# Fitting a nanobody to an NYN domain-containing protein

How does a binder grip a surface that mixes exposed backbone, greasy side chains and positive charge? Backbone needs well-placed hydrogen-bond partners, hydrocarbon needs cover, and charges need water or a counter-charge. Our target, an NYN domain-containing protein from Pseudomonadota, presents all three to a nanobody along a short strand and its neighboring loops. All structures and binding effects here are computed estimates, with no experiment behind them.

Target sequence: MAKIDNKPTPTPISTPDEKSPSTVTYRDLAFKSRTLVLADGRNFAVAQGRIQTGDSALIAFLEKHPEFQREFDSAAGA

Starting nanobody: QVQLVESGGGLVQAEGSLRLSCLVSGDIDYIGLMGWYRQAPGKQREFVARIYADGDTDYADSVRGRFTISKDNSKKTLYLQMGSLQPEDTAVYYCRLYYRGSYWGQGTQVTVSS

In silico complex, binder last:
């Protein structure tokens, strides 16, 4: 863990949360930065032309939206 | 079917300028994000610039201030104006359209001599 780890604790289980396999990334084709507001009122941010989420309502919204396109991980180099 | 055709490459001396064009043709109902990438011999292809449908842009740090991406939606054409060219800008330059994945052009060679 890069920088921090100041943990002497050896184990948190290995907090693995970050690598949730259920998150997906979408590329915003229209705006580099914007806020999306879903019908339930929740807000989600697009930053640097991308948004990454595991939220199923947002995923369903993005899959139907013509300005977003799913981006697979290793192609992120671009 | 969609095709991208780049043009405008060539040989130019250091500090010179070139303008690349990329024409999008084919049956396509939306042109959103487009960009330029380049690949020098022995290197991985790298991002150069992209332009969003709203006109906002991103540039790689190595070209910021020297290159300008632009587009003409009525002509379905993407441009890259390259100024202050240096030998390390020598590469094949590719146009990319982010549409149902990606479409790529065939590339145009830019060679900058010192």
């Amino acid at each position: 863990m890069a920088k921090i780890d100041n943990k002497p604790t050896p184990t948190p289980i290995s907090t693995p949360d970050e690598k949730s396999p259920s998150t997906v990334t979408y590329r915003d084709l229209a705006f580099k930065s914007r806020t999306l507001v879903l019908a339930d009122g929740r807000n989600f941010a697009v930053a640097q032309g991308r948004i990454q989420t595991g939220d199923s309502a947002l995923i369903a919204f993005l899959e139907k939206h013509p300005e977003f396109q799913r981006e697979f991980d290793s192609a992120a180099g671009a | 079917q969609v095709q991208l055709v780049e043009s405008g490459g060539g040989l130019v001396q250091a500090e010179g300028s070139l303008r690349l064009s990329c024409l999008v043709s084919g049956d396509i109902d939306y042109i959103g994000l487009m960009g330029w990438y380049r690949q020098a011999p022995g290197k991985q292809r790298e991002f150069v610039a992209r332009i969003y449908a709203d006109g906002d842009t991103d540039y790689a740090d190595s070209v910021r201030g020297r290159f300008t991406i632009s587009k003409d939606n009525s002509k379905k054409t993407l441009y890259l104006q390259m100024g202050s060219l240096q030998p390390e800008d020598t590469a094949v330059y590719y146009c990319r359209l982010y549409y149902r994945g990606s479409y790529w052009g065939q590339g145009t060679q830019v060679t900058v001599s010192s």

Numbering is sequential along each chain, with no antibody scheme applied. Each candidate is made from the running best and compared with it.

## 1. Y30F/T57S

What happens when CDR1 loses a hydroxyl and CDR2 a methyl?

Result: Y30F/T57S ties with the starting design in silico and is set aside. F30 still rests against target L29, and S57 keeps the backbone hydrogen bond to target K32. Neither contact appears to need the deleted group.

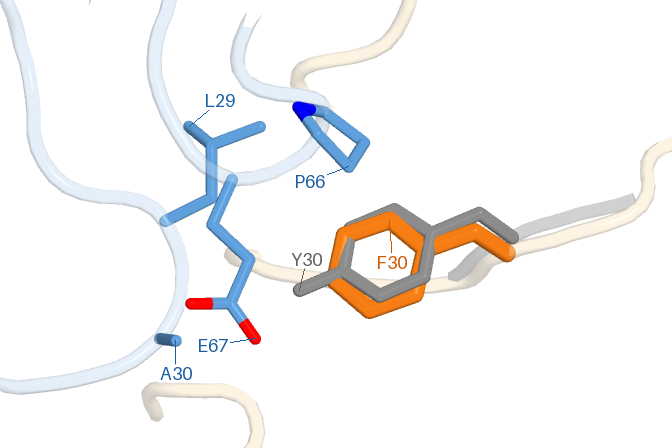
Y30F near target L29, A30, P66 and E67, with the old side chain gray, the new one orange and target residues blue. The close-ups each come from a single predicted structure, whose polar contacts are dashed; the text counts only contacts that most of the models share.

## 2. Y98I

Can a branched aliphatic side chain replace this CDR3 ring?

Result: Y98I outperforms the start in silico and becomes the running best. Both residues touch target L29, but compact, nonpolar isoleucine may fit the leucine better. Elsewhere, binder D54 gains packing against target A30, while binder L33 loses its backbone hydrogen bond with target L29.

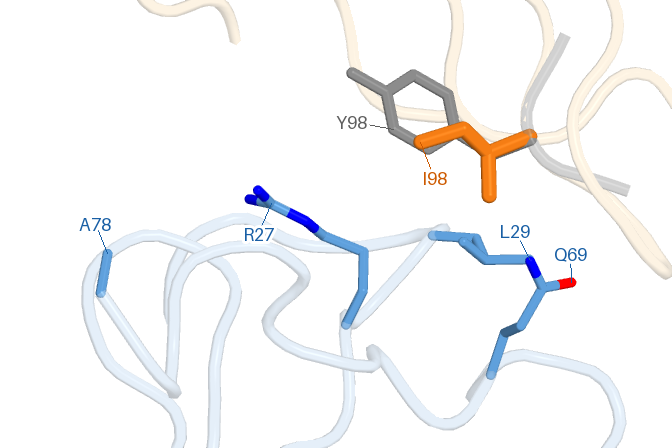
Y98I with target R27, L29, Q69 and A78.

## 3. D56E

Does the length of this CDR2 acid matter?

Result: D56E underperforms in silico and is dropped. Glutamate lies against target K32 as aspartate did, and binder D58 adds packing there, but binder T57 loses its backbone hydrogen bond to that lysine. The extra methylene may disturb the loop's alignment.

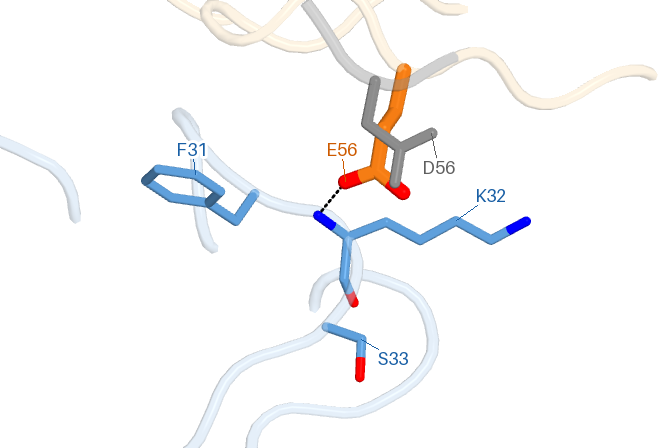
D56E beside target F31, K32 and S33.

## 4. T57D/R100Y

What about an acid in CDR2 together with a ring in CDR3?

Result: The pair underperforms badly in silico. Binder T57 and R100 had made backbone hydrogen bonds to target K32 and Q69, respectively. The candidate has no reliable docked position, and neither edit can be blamed individually.

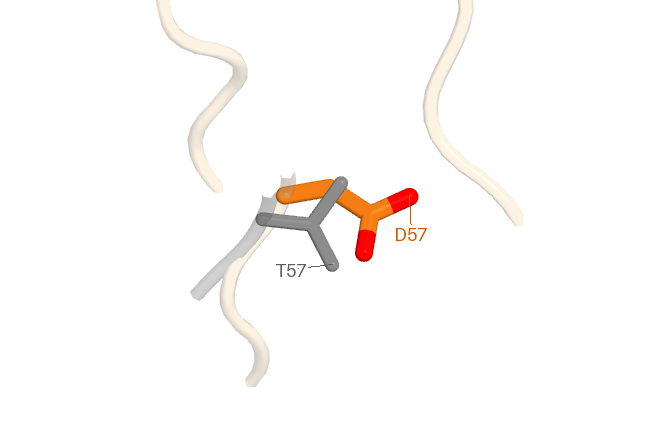
T57D, with no target residue close enough to draw.

## 5. L33I

Are leucine and isoleucine interchangeable in CDR1?

Result: L33I falls far below the running best in silico. Binder L33 had nestled against target R27 and L29, and with isoleucine the model cannot place the nanobody with confidence. The two residues are isomers, which points to shape: isoleucine branches closer to the backbone.

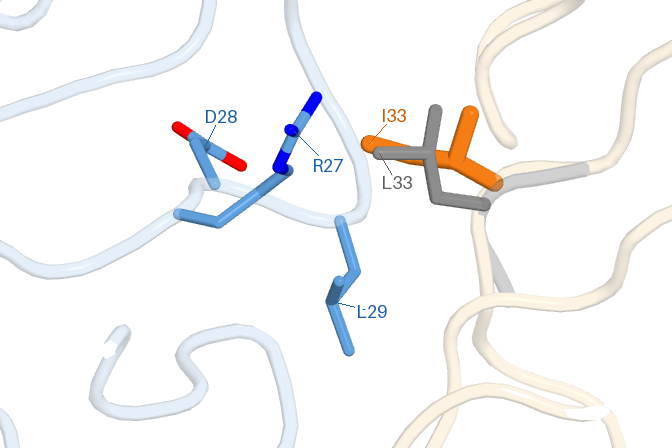
L33I near target R27, D28 and L29.

## 6. Y52D/I98R

How do new charges fare in CDR2 and CDR3?

Result: In silico, Y52D/I98R underperforms by a wide margin. Binder Y52 had covered target D28, A30, F31, K32 and G49, while I98 met target L29. No dependable binding arrangement remains. Burying charge at either place could be costly, though the two effects cannot be separated.

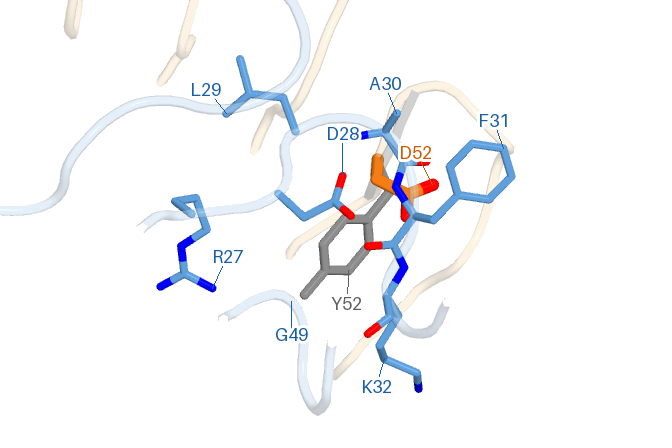
Y52D laid onto the earlier design's pose, with target R27 through K32 and G49.

## 7. G101Y

What does a large side chain do in place of CDR3's glycine?

Result: G101Y heavily underperforms the running best in silico. Glycine's backbone had hydrogen-bonded to target Q69, which tyrosine only grazes. Binder R96 also comes near the similarly charged target R27, and binder D58 adds packing on target K32. Glycine's small size or flexibility probably enables the Q69 bond.

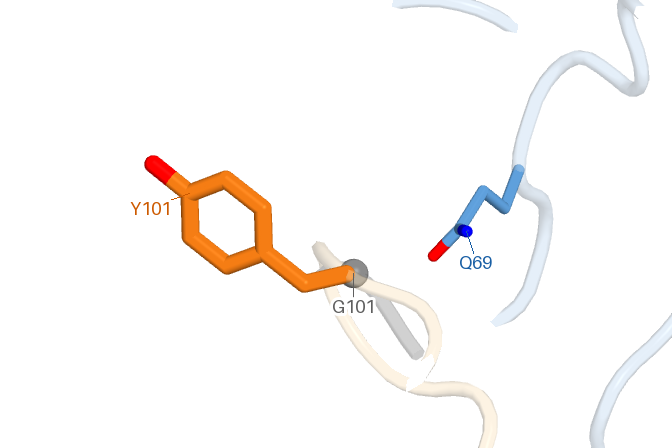
G101Y with target Q69.

## 8. Y99F

Does this CDR3 tyrosine need its hydroxyl?

Result: Y99F is level with the running best in silico and is not adopted. Either ring merely brushes target L29, P66 and Q69, so the hydroxyl seems to contribute little.

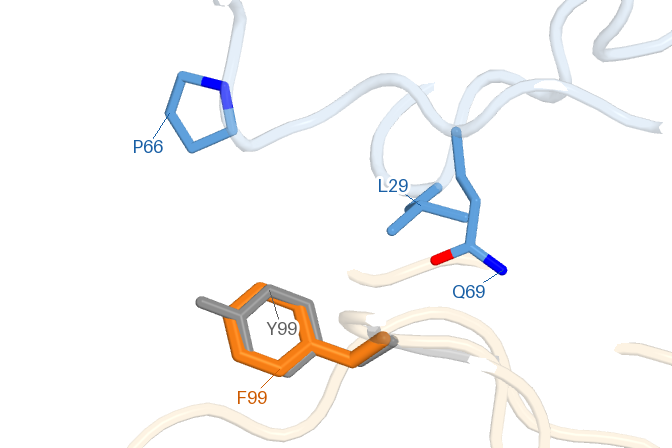
Y99F near target L29, P66 and Q69.

## 9. L33F

How does an aromatic ring compare with the CDR1 leucine?

Result: L33F underperforms in silico, so leucine stays. The ring still meets target R27 and L29. Binder Y52 gains a hydrogen bond to target R27 and D58 packs against target K32, but binder R100 and G101 both lose their backbone bonds to target Q69. The added bulk may shift CDR3 out of position.

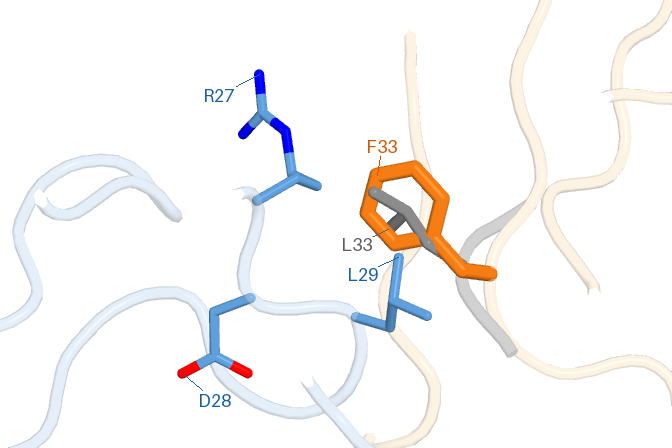
L33F beside target R27, D28 and L29.

## 10. D58F

Can a hydrophobic ring stand in for this CDR2 acid?

Result: D58F underperforms severely in silico. Aspartate had formed a salt bridge with target K32, which phenylalanine cannot do, and the modeled complex becomes uncertain. Lost charge, added bulk or both may be responsible.

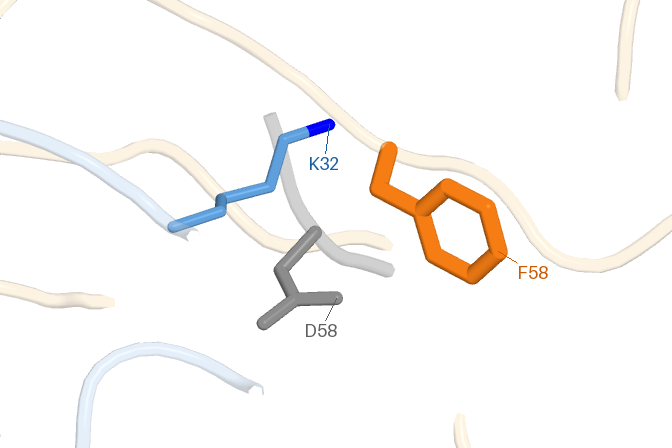
D58F with target K32.

## 11. Y52V

What if the CDR2 tyrosine shrinks to valine?

Result: Y52V trails far behind the running best in silico. Tyrosine had stretched from the target's D28–K32 segment to G49, and the valine candidate finds no convincing pose. A small hydrophobic group probably cannot span that surface.

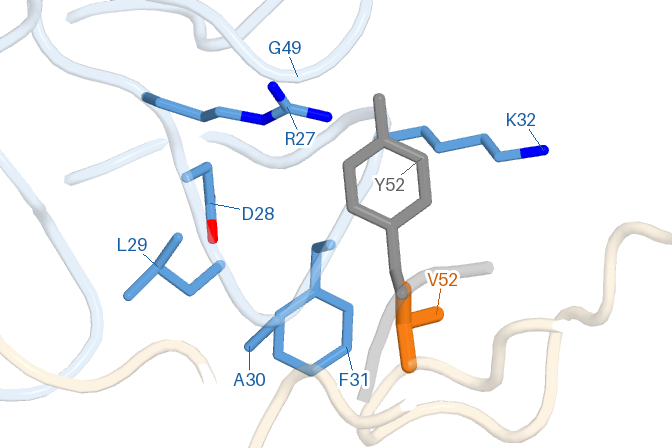
Y52V with target R27 through K32 and G49.

## 12. Y52I/Y99V

How do aliphatic residues fare in place of tyrosines in both CDR2 and CDR3?

Result: This combination greatly underperforms in silico. Binder Y52 had made broad contact around target F31, whereas Y99 only skimmed the target. Docking is again unreliable. Y52V makes position 52 the likelier cause, although Y99V may contribute.

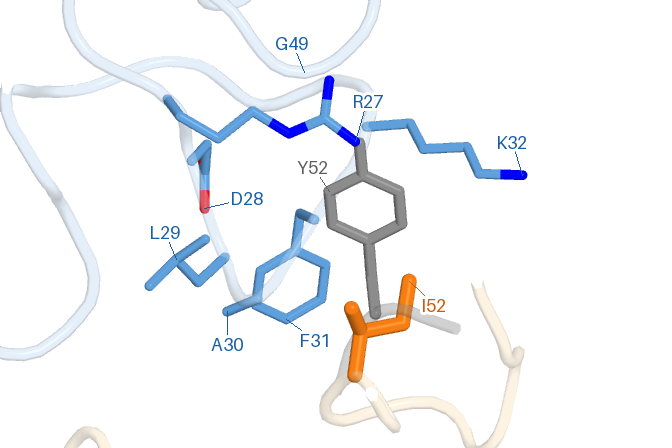
Y52I with target R27 through K32 and G49.

## 13. Y52W

What if that CDR2 ring grows?

Result: Y52W outperforms in silico and joins Y98I in the running best. Tryptophan keeps the packing against target A30, F31, K32 and G49, reaches target L29, and shows hydrogen bonding to the backbone of target D28 and F31. Its broad face and ring NH appear to suit a patch that mixes hydrocarbon with exposed backbone.

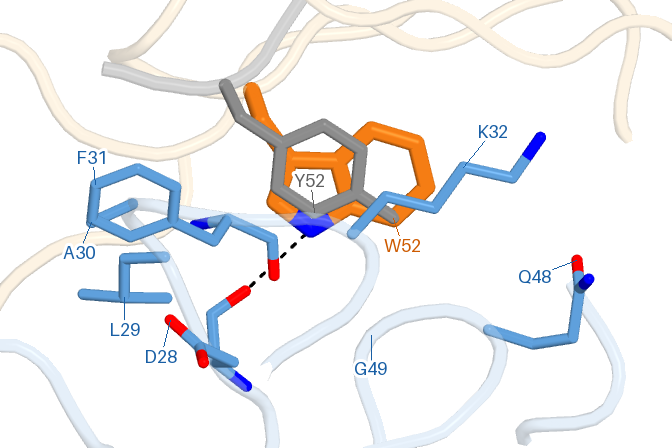
Y52W among target D28 through K32, Q48 and G49.

## 14. L33I

How does isoleucine fare in CDR1 with W52 present?

Result: L33I underperforms the running best in silico and is dropped. This time the complex holds together, with isoleucine touching target R27 and L29 just as leucine does. The contacts do not explain the deficit, though a finer difference in shape could.

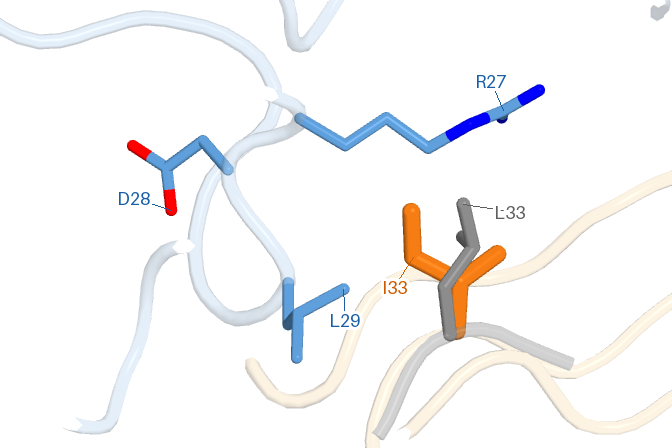
L33I with target R27, D28 and L29, the old binder laid onto the new pose.

## 15. Y99F

Does the CDR3 hydroxyl matter in the W52 background?

Result: Y99F makes no clear difference in silico, and tyrosine stays. Binder Y99 now packs against target L29, while phenylalanine only lightly touches target L29, P66 and Q69. That looser contact carries no evident cost.

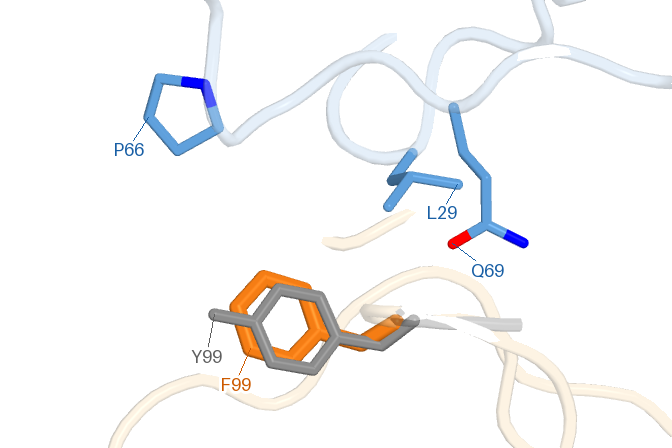
Y99F alongside target L29, P66 and Q69.

## 16. I31K/D54F

What comes of adding a charge to CDR1 while replacing one with a ring in CDR2?

Result: I31K/D54F outperforms in silico, and both edits are carried forward. Binder I31 had no consistent contact, and K31 just reaches target L29. Like aspartate, F54 keeps a backbone hydrogen bond with target A30 and lies against target A30 and F31, nonpolar neighbors that plausibly prefer a ring. Binder D56 gains a hydrogen bond to the target K32 backbone, while A53 loses its packing on target A30. Neither edit is tested alone, so the gain belongs to the pair.

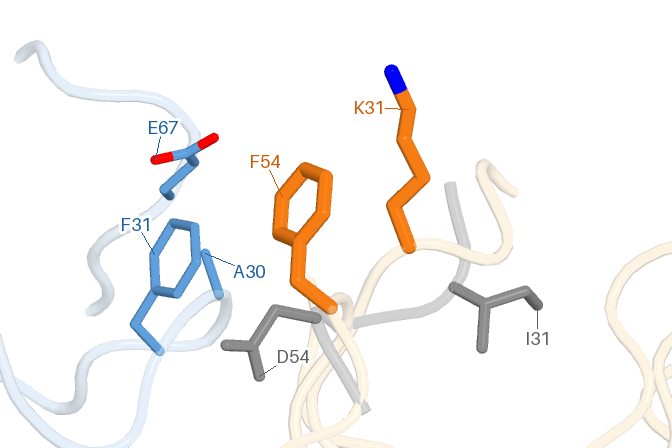
D54F and I31K with target A30, F31 and E67.

## 17. D58T

Can a small, neutral polar residue replace the acid at binder position 58?

Result: D58T underperforms in silico and is not kept. Aspartate's packing and salt bridge with target K32 dwindle to a faint touch, although binder I98 gains contact with target R27. Together with D58F, this suggests that the negative charge matters.

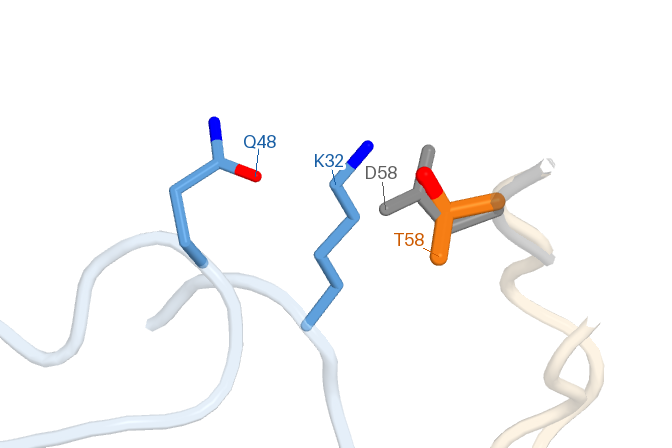
D58T near target K32 and Q48.

## What this target wants

The best design overall is candidate 16, carrying I31K/Y52W/D54F/Y98I. It far outperforms the start in silico, with a confidently predicted interface.

Final nanobody: QVQLVESGGGLVQAEGSLRLSCLVSGDIDYKGLMGWYRQAPGKQREFVARIWAFGDTDYADSVRGRFTISKDNSKKTLYLQMGSLQPEDTAVYYCRLIYRGSYWGQGTQVTVSS

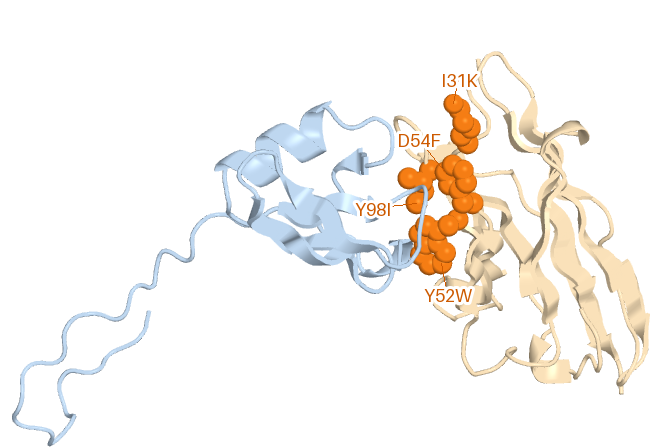
The final complex, with the target pale blue, the binder pale orange and side chains that differ from the start as orange spheres.

The predictions favor a large aromatic at binder position 52, with tryptophan the best tested, spread across target L29 through K32 and G49. Around target L29, they favor aliphatic side chains of a particular shape: leucine at binder 33 and isoleucine at 98. Beside target A30 and F31, they support phenylalanine at binder 54, at least when paired with lysine at 31.

Target K32 is best served by aspartates at binder 56 and 58, the latter supplying the salt bridge. Backbone hydrogen bonds also carry the modeled interface, from binder A53 and F54 to target L29 and A30, and from binder R100 and G101 to target Q69. Binder position 99 accepts either tyrosine or phenylalanine.

The models argue against shrinking binder position 52, swapping leucine 33 for isoleucine or phenylalanine, lengthening the acid at 56, removing the charge at 58, or putting a bulky ring at 101.